# Nanobody variants against a Hymenobacter STAS/SEC14 domain-containing protein

The target is a STAS/SEC14 domain-containing protein from Hymenobacter.

Target sequence: MRTFAAPDFLSLAHRSDLDFLVARWLRPVSGEETRWGYQLILEAAQQCRCPYWLLDGRRRQPADADTTRWGLEEFFPQLAGKMGRPICMSQLLSPDYQQLTEELPAFQAADHDPNRTYQMRRFNDETRAVQWLQQAQAGK

Starting nanobody sequence: EVQLVESGGGLVQPGRSLTLSCAASGFDISLFQMGWYRQAPGKQRELVAAIGSDLTMKADSVKGRFTISRDNAKNSIYLQMNSLRPEDTALYYCAAVSIALNQWYWGQGTQVTVSS

Backbone model:
Amino acid sequence: MRTFAAPDFLSLAHRSDLDFLVARWLRPVSGEETRWGYQLILEAAQQCRCPYWLLDGRRRQPADADTTRWGLEEFFPQLAGKMGRPICMSQLLSPDYQQLTEELPAFQAADHDPNRTYQMRRFNDETRAVQWLQQAQAGK
Amino acid sequence: EVQLVESGGGLVQPGRSLTLSCAASGFDISLFQMGWYRQAPGKQRELVAAIGSDLTMKADSVKGRFTISRDNAKNSIYLQMNSLRPEDTALYYCAAVSIALNQWYWGQGTQVTVSS
């Protein structure tokens, strides 16, 4: 397991036994911290060449509208280009946050975008989040 | 010896401006993402602004009043703070992160107090 340097709100590690980049948000964060954290996640993924991300956001609040738009319209769409391959992201969210993402039109539009170059699934159970990433690695 | 040393803090009246400096020694900031954080009494530490080689947007948590800049030749970053308000009173920290070098550095902070 390789641990990356990160700010106090983020834990970054590459689990070489699973071939996952594991990013854990350790507290509620601002929109600016969210943007900085995602950039660090991308840099760690580039360093370890890992396209399978476990993103544990169970301690986060929903991001503000501008930050959400930035993520969905700017950050996630660029990942395949920056990584040289599609990225697969398993998000762990609190039950309340997951329900909110299911209700918001912006997330629904992104989830059904046929031009999307990344995969993302949201869970409130870490075992299921891990199983889905392992299925993605096996080509399922 | 790696150090980040903040300076430029102090007591200032509301509406005035201040420039904070952060000088790095023992490493090359051009390889790092750099940021300014602040922590007010009784509050959690929050990111104020960030700047890096891969970020196309500067973070600005104070609605255009604060501007971060980087001078790699001087191995320093700056925070221009305009239109200061009492709620900007905090201990201001400089931080540096490099994923490629697996290094994280943190300054000791400089106090900014905005009061009449």
């Amino acid at each position: 397991m390789r641990t990356f340097a990160a700010p106090d709100f983020l834990s970054l590690a590459h689990r070489s036994d699973l071939d996952f980049l594991v990013a854990r948000w350790l507290r509620p964060v601002s929109g600016e911290e969210t943007r900085w954290g995602y950039q660090l996640i991308l840099e760690a993924a580039q360093q370890c060449r890992c396209p399978y991300w476990l993103l544990d956001g169970r301690r986060r609040q929903p991001a503000d509208a501008d930050t959400t738009r930035w993520g969905l319209e700017e950050f996630f769409p660029q990942l395949a280009g920056k990584m040289g391959r599609p990225i697969c992201m398993s998000q762990l969210l609190s039950p309340d946050y997951q329900q909110l993402t299911e209700e918001l039109p912006a997330f629904q539009a992104a989830d059904h975008d046929p031009n999307r170059t990344y995969q993302m699934r949201r869970f409130n159970d870490e075992t299921r989040a891990v199983q889905w990433l392992q299925q993605a690695q096996a080509g399922k | 010896e790696v150090q980040l040393v903040e300076s430029g803090g102090g007591l200032v009246q509301p509406g005035r401006s201040l420039t904070l400096s952060c000088a790095a020694s023992g490493f090359d900031i051009s390889l790092f993402q750099m940021g300014w954080y602040r922590q007010a009494p009784g509050k959690q530490r929050e990111l104020v602004a960030a700047i890096g080689s891969d970020l196309t947007m500067k973070a600005d948590s104070v609605k255009g009043r604060f501007t971060i800049s980087r001078d790699n030749a001087k191995n320093s970053i700056y925070l221009q703070m305009n239109s200061l308000r009492p709620e900007d009173t905090a201990l201001y920290y400089c931080a540096a992160v490099s994923i490629a070098l697996n290094q994280w550095y943190w300054g000791q902070g400089t106090q900014v107090t905005v009061s009449s």

All structures and effects on binding described here are a prediction model's estimates, presumably sensible but not measured.

## Step 1: L55W

The CDR2 replacement L55W is predicted to boost binding strongly. Leucine rests against the target's Q39, while tryptophan also reaches W36, about a turn away on the same helix. Elsewhere, the binder's Q33 gains packing and a hydrogen bond to the backbone of target Q39, and its D54 forms a salt bridge with target K82. The broad indole probably covers this helix face better and helps settle its neighbours. This variant becomes the baseline.

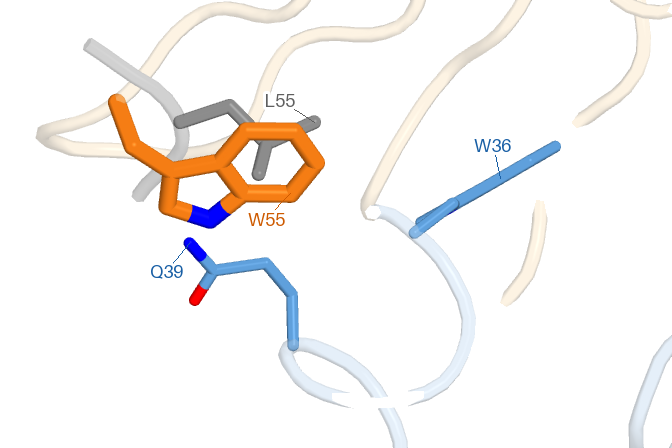
L55W beside target W36 and Q39, with the old side chain in gray, the new one in orange and the target's residues in blue. Here and below, any dashes link polar atoms that lie close in one sampled model; the discussion ignores those that don't recur across predictions.

## Step 2: G35A and N102F

With G35A in CDR1 and N102F in CDR3, predicted affinity decreases sharply. In the baseline, G35 just grazes target W36, and N102 lies against target F4 while hydrogen bonding to the backbone of A5. The variant cannot be placed reliably on the target. An added methyl might crowd W36, and a phenyl ring cannot make the asparagine's hydrogen bond, but these effects cannot be separated here. Neither replacement is kept.

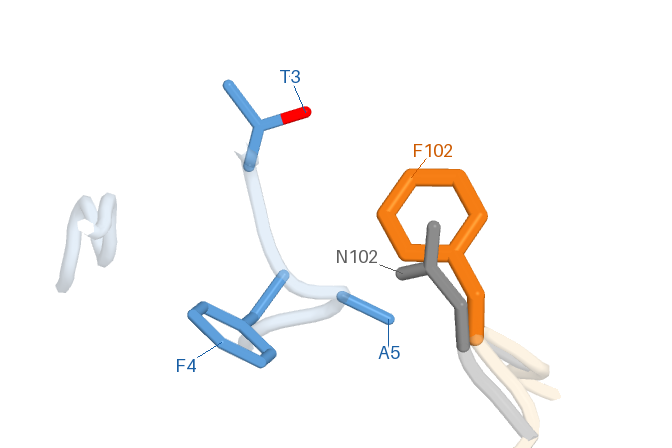
N102F, shown with target T3, F4 and A5.

## Step 3: Q103P

Q103P, in CDR3, is predicted to be very harmful. The glutamine only brushes target A5, and the proline variant has no dependable bound arrangement, so the contacts explain little. Proline restricts the backbone and removes its amide hydrogen, which may distort the loop next to the binder's N102. The baseline keeps Q103.

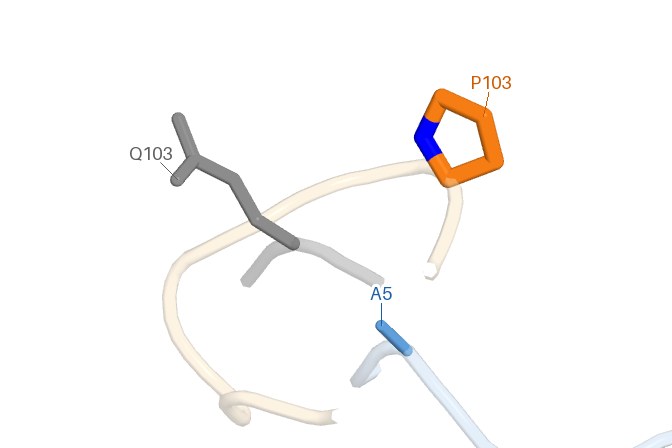
Q103P laid onto the earlier design's pose, near target A5.

## Step 4: W104T

Predicted binding is improved by W104T in CDR3. Tryptophan packs against A6 and P7 in the target's N-terminal loop, whereas threonine makes only glancing contact with A5 and A6. The backbone hydrogen bond from binder I99 to target E43 also disappears. These losses do not explain an improvement, though a smaller residue may let CDR3 sit more comfortably against the loop. T104 joins W55 in the baseline.

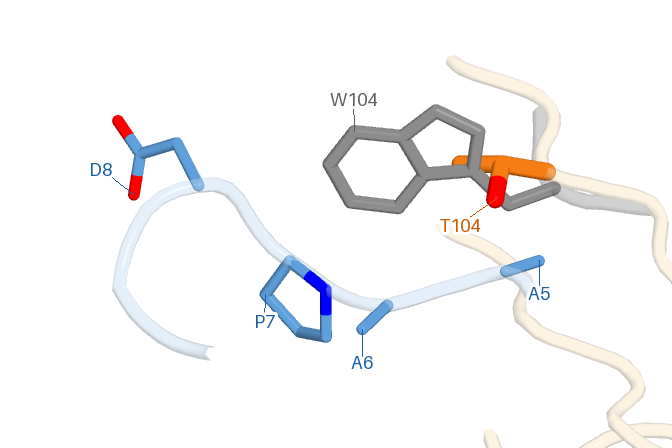
W104T alongside target A5, A6, P7 and D8.

## Step 5: M57I

M57I, in CDR2, leaves predicted binding essentially unchanged. Methionine lies against E32 and R35 on the target helix, and isoleucine keeps that packing while adding W36. Meanwhile the binder's framework residue D60 loses its backbone hydrogen bond to target E32 and its salt bridge with R35. The gain and the losses may roughly cancel, and M57 stays.

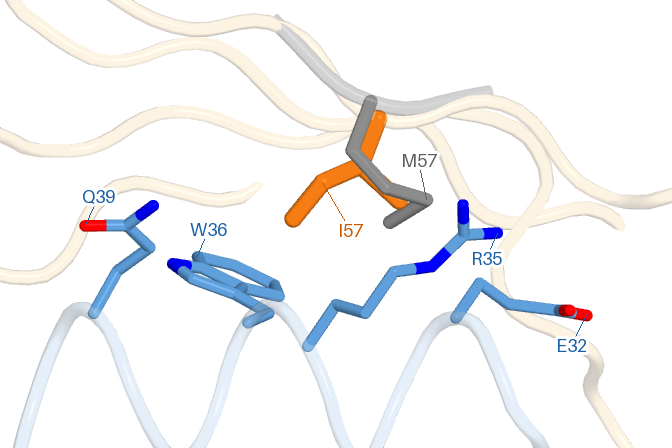
M57I with target E32, R35, W36 and Q39.

## Step 6: W55T

The replacement W55T is predicted to diminish binding greatly. Tryptophan spans target W36 and Q39, but threonine holds no consistent contact with the target. The salt bridges from binder D54 to target K82 and from binder D60 to target R35 are lost too, although D60 is no longer close to the like-charged target D66. Together with step 1, this suggests that CDR2 needs a large surface here to reach the helix. W55 is retained.

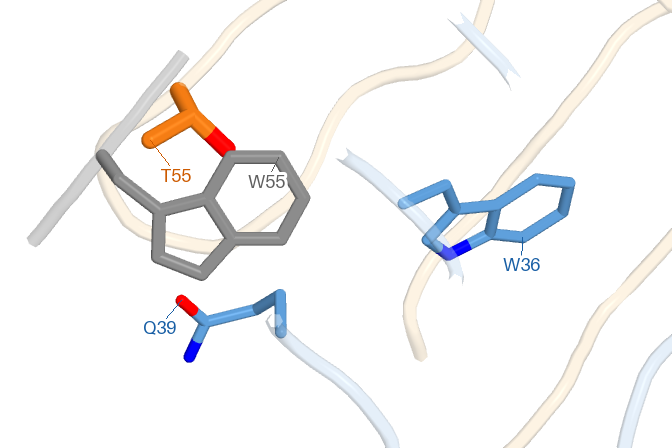
W55T next to target W36 and Q39.

## Step 7: I99L

Predicted affinity decreases steeply with I99L in CDR3. Isoleucine sits between the target's strand residue F4 and its helix residues L40, E43, A44 and Q47. Leucine touches all of these except Q47, and the binder's V97 comes away from target A5. Such modest changes hardly account for the size of the effect. The site may be sensitive to shape, since these side chains differ only in where they branch. The baseline keeps I99.

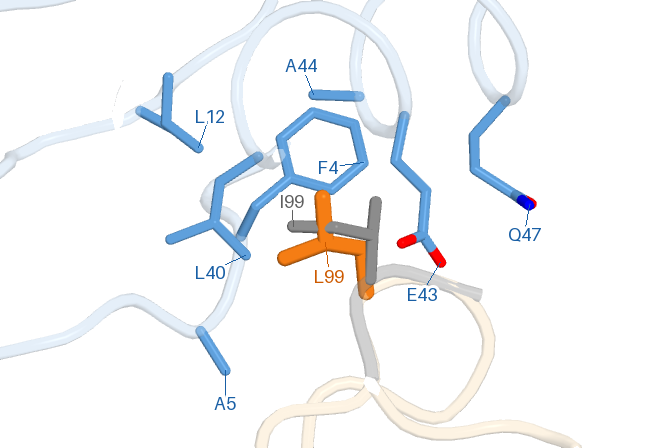
I99L among target F4, A5, L12, L40, E43, A44 and Q47.

## Step 8: D54R and N102D

Combining D54R in CDR2 with N102D in CDR3 reduces predicted binding. D54 pairs with target K82, and arginine turns that salt bridge into a close approach of positive charges. Aspartate at 102 keeps the hydrogen bond to the backbone of target A5, but loses the one to T3 and the packing against F4. Binder V97 also leaves target A5. Charge repulsion and a looser hold on the strand are both plausible causes, and the pair is dropped.

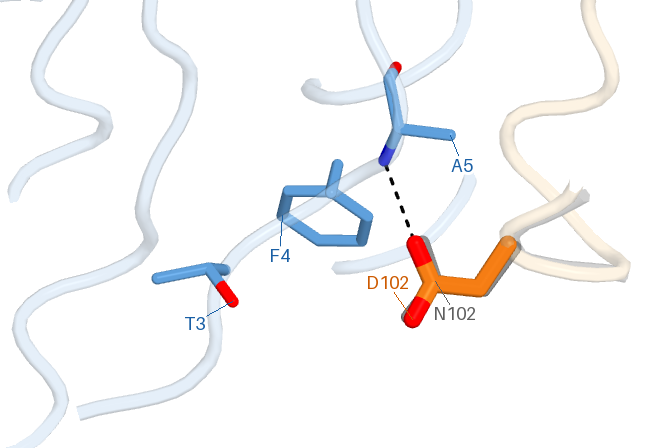
N102D, shown with target T3, F4 and A5.

## Step 9: K58R

K58R, in CDR2, is predicted to be harmless but brings no clear benefit. The lysine residue makes a backbone hydrogen bond to target R35, whereas arginine leaves only a faint contact there. The positive charge is conserved, and the hydrogen bond appears to be dispensable. K58 remains in the baseline.

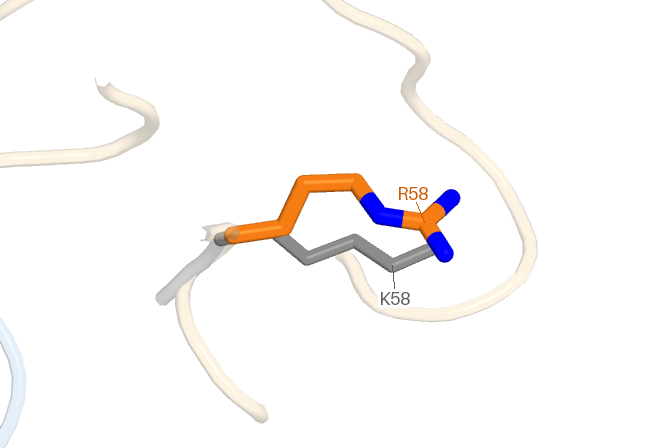
K58R, with no target residue near enough to be drawn.

## Step 10: T104V

Predicted affinity holds about level with T104V. Valine has much the same shape as threonine, with a methyl in place of the hydroxyl, and it packs against target A5 and A6 where threonine only skims them. Binder I99 regains its backbone hydrogen bond to target E43, while V97 loses target A5 and N102 loses its bond to the backbone of target T3. A small residue here can apparently be either polar or apolar. T104 stays.

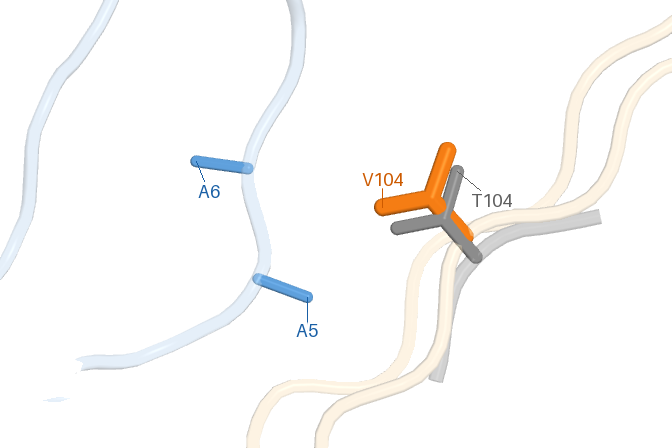
T104V beside target A5 and A6.

## Step 11: Q33V

In CDR1, Q33V is predicted to diminish binding severely. Glutamine hydrogen bonds to target W36, E43 and the backbone of Q39, and packs against W36, Q39 and L40. With valine, no trustworthy complex emerges. A short, apolar side chain can make none of those hydrogen bonds, so the replacement probably removes a central anchor on the helix. Q33 is kept.

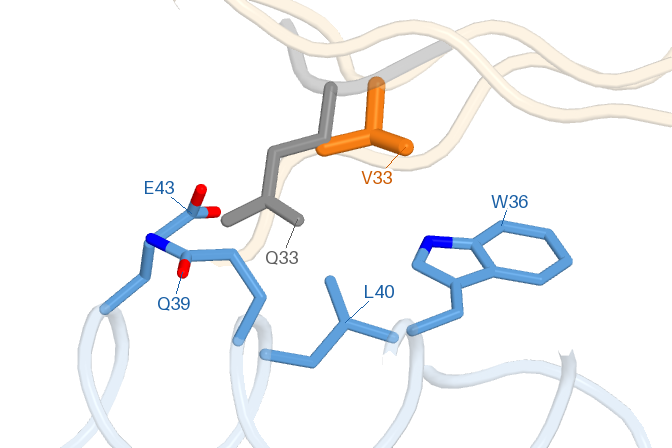
Q33V facing target W36, Q39, L40 and E43.

## Step 12: I99P and T104K

Predicted affinity increases when I99P and T104K are made together in CDR3. Proline keeps the isoleucine's contacts with target F4, L40, E43 and A44, and trades Q47 for the strand residue L12. The binder's neighbouring A100 now packs against target E43 and Q47 and makes a backbone hydrogen bond to E43. Where threonine was a marginal contact, K104 lies along target A5 and hydrogen bonds to the backbone of A6. Binder N102 loses its bond to the backbone of target T3.

Proline may hold the loop in a shape that fits between strand and helix, and lysine may add a useful polar attachment, but neither is tested alone. Both are carried into the baseline alongside W55.

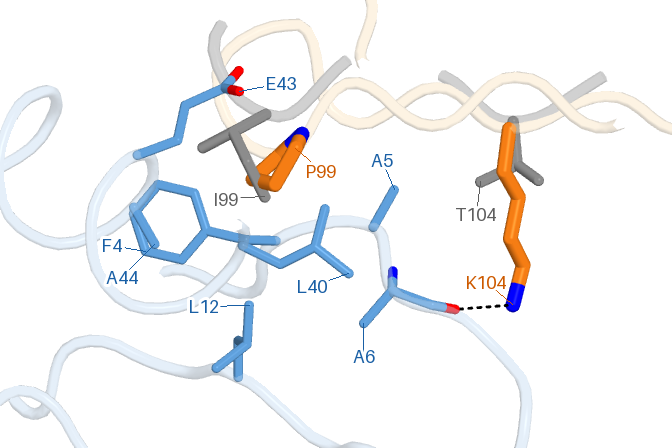
I99P and T104K with target F4, A5, A6, L12, L40, E43 and A44.

## Step 13: P99M

Predicted binding is greatly reduced by P99M. Methionine touches the same target residues as proline and adds a backbone hydrogen bond to E43. Binder W55 and N102 also gain hydrogen bonds, to target Q39 and the T3 backbone respectively. However, binder A100 loses its packing and backbone bond with target E43, and K58 loses its backbone bond to target R35. This exchange does not clearly explain so large a drop, and the flexible methionine may simply support the loop less well. P99 stays.

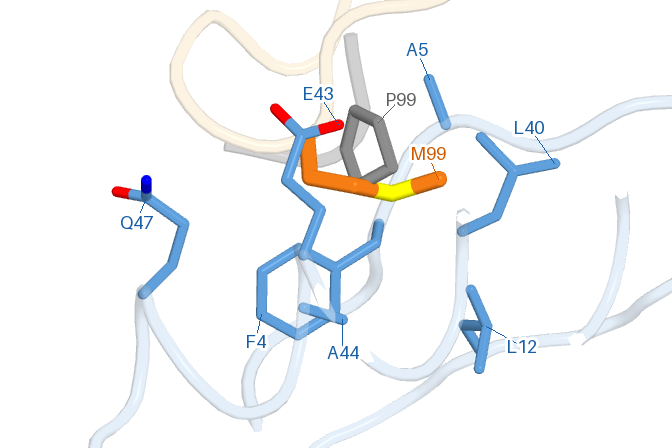
P99M among target F4, A5, L12, L40, E43, A44 and Q47.

## Step 14: M57R

The CDR2 replacement M57R is predicted to be highly harmful. Methionine lies across target E32 and R35, and the arginine variant has no reliable placement from which to read new contacts. Arginine could in principle pair with E32, but it would also bring a bulky positive group near R35. Since isoleucine is tolerated, this spot seems better suited to an apolar side chain. The baseline keeps M57.

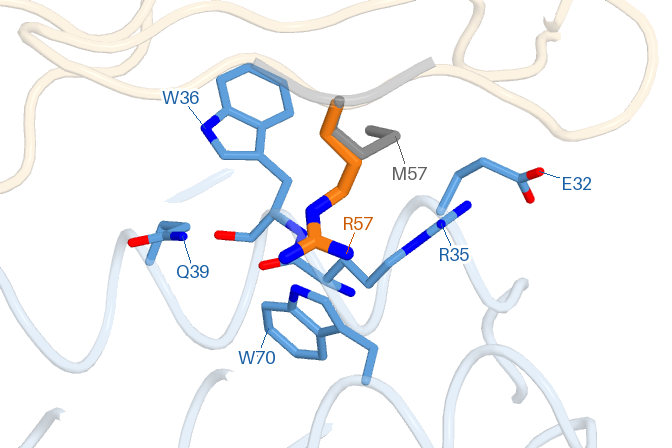
M57R laid onto the earlier design's pose, with target E32, R35, W36, Q39 and W70.

## Step 15: M57I

On the baseline that now carries P99 and K104, M57I is predicted to be neutral. As in step 5, isoleucine adds target W36 to the methionine's contacts with E32 and R35. Binder D60 loses its backbone hydrogen bond to target E32 but escapes the like charge of target D66, while binder E46 comes close to the negative target E32. The changes again seem to balance, and the replacement is not carried forward.

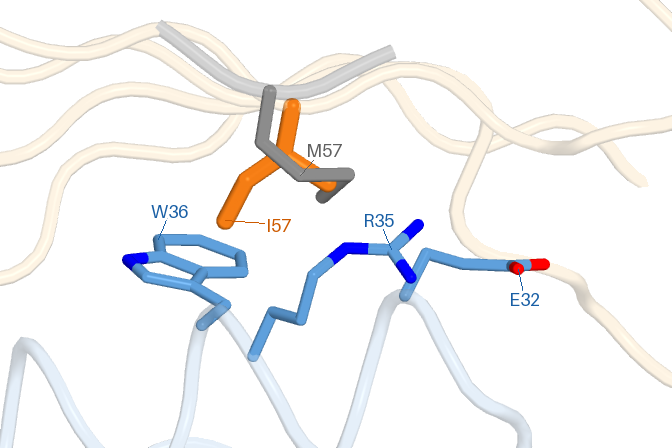
M57I beside target E32, R35 and W36.

## Step 16: G35P and P99R

Together, G35P in CDR1 and P99R in CDR3 cause a large decrease in predicted affinity. In the baseline, G35 lightly touches target W36, and P99 nestles among target F4, L12, L40, E43 and A44. The variant finds no convincing position on the target. Proline could disturb the backbone at 35, and arginine would bring a long, charged side chain into a mostly apolar site. Either could be responsible, and neither is kept.

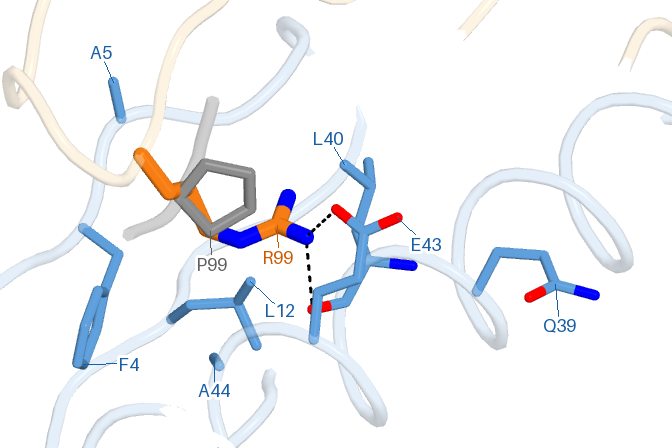
P99R with target F4, A5, L12, Q39, L40, E43 and A44.

## Step 17: S98K

S98K, in CDR3, is predicted to diminish binding. Serine makes only slight contact with target A5 and E43, whereas lysine packs against E43 and forms a salt bridge with it. At the same time, binder P99 loses target L12 and A44, and the backbone hydrogen bond of binder A100 switches from target E43 to R2. The new charge pair appears to shift the loop out of its seat, costing more than it provides. S98 is retained.

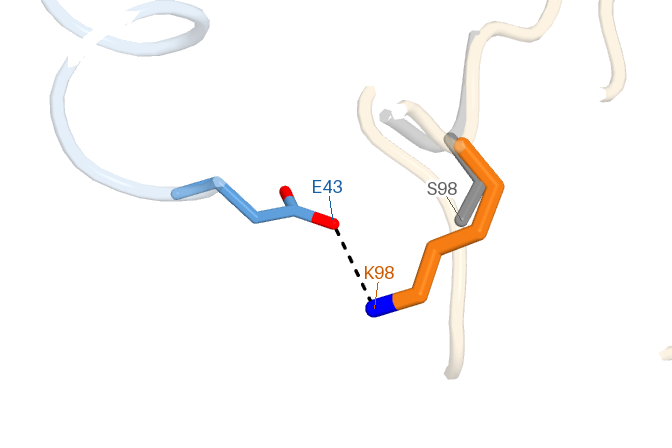
S98K next to target E43.

## Step 18: P99F

With P99F, predicted binding is sharply reduced. Proline fits against target F4, L12, L40, E43 and A44, while the phenylalanine variant gives no credible bound structure. The aromatic ring is probably too large for this space. Along with the leucine and methionine results, this suggests that hydrophobicity alone is not enough at position 99. The baseline keeps P99.

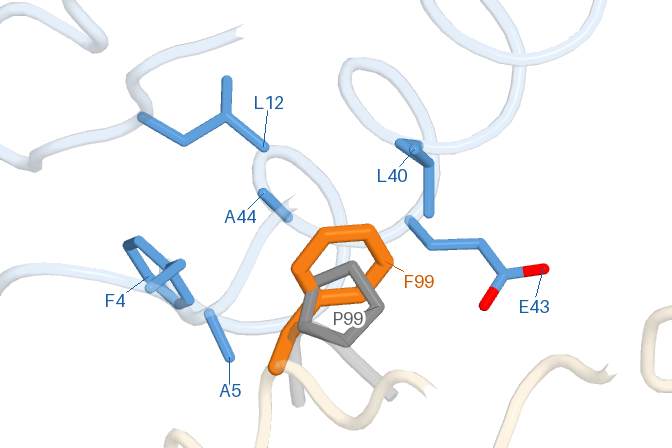
P99F among target F4, A5, L12, L40, E43 and A44.

## The final design: L55W, I99P and W104K

The best design of the series is the one from step 12. It differs from the start by L55W, I99P and W104K, and its predicted binding is much improved, with a confidently modelled interface.

Final nanobody sequence: EVQLVESGGGLVQPGRSLTLSCAASGFDISLFQMGWYRQAPGKQRELVAAIGSDWTMKADSVKGRFTISRDNAKNSIYLQMNSLRPEDTALYYCAAVSPALNQKYWGQGTQVTVSS

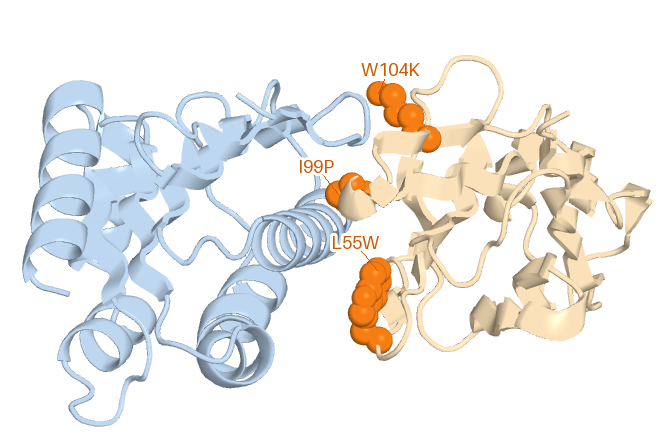
The whole final complex, with the target in pale blue, the binder in pale orange and the side chains that differ from the start as orange spheres.

## What this target wants from a binder

The predictions favor a binder that covers the target helix around W36 and Q39. The binder's Q33 supplies hydrogen bonds, a large aromatic at 55 supplies a broad packing surface, and Y37, L47, A50 and V97 gather around target W36. At binder position 57, apolar methionine and isoleucine do about equally well. An acidic residue at 54 complements target K82, although its contribution is never isolated.

In CDR3, the predictions favor a compact apolar residue at 99, wedged between the target's strands and helix. Proline does best, in company with K104, and isoleucine does far better than leucine. Binder A100 adds contact with the helix, while N102 and K104 hydrogen bond to the backbone of the target's N-terminal loop. Position 104 is fairly permissive, with threonine preferred to tryptophan and valine about as good as threonine.

The predictions argue against threonine at 55, valine at 33, arginine at 57, lysine at 98, proline at 103, and leucine, methionine or phenylalanine at 99. G35 and N102 are safest left alone, though they are only ever replaced as part of a pair. An added contact or salt bridge does not by itself raise predicted affinity, and seems worth having only if CDR3 stays seated between strand and helix.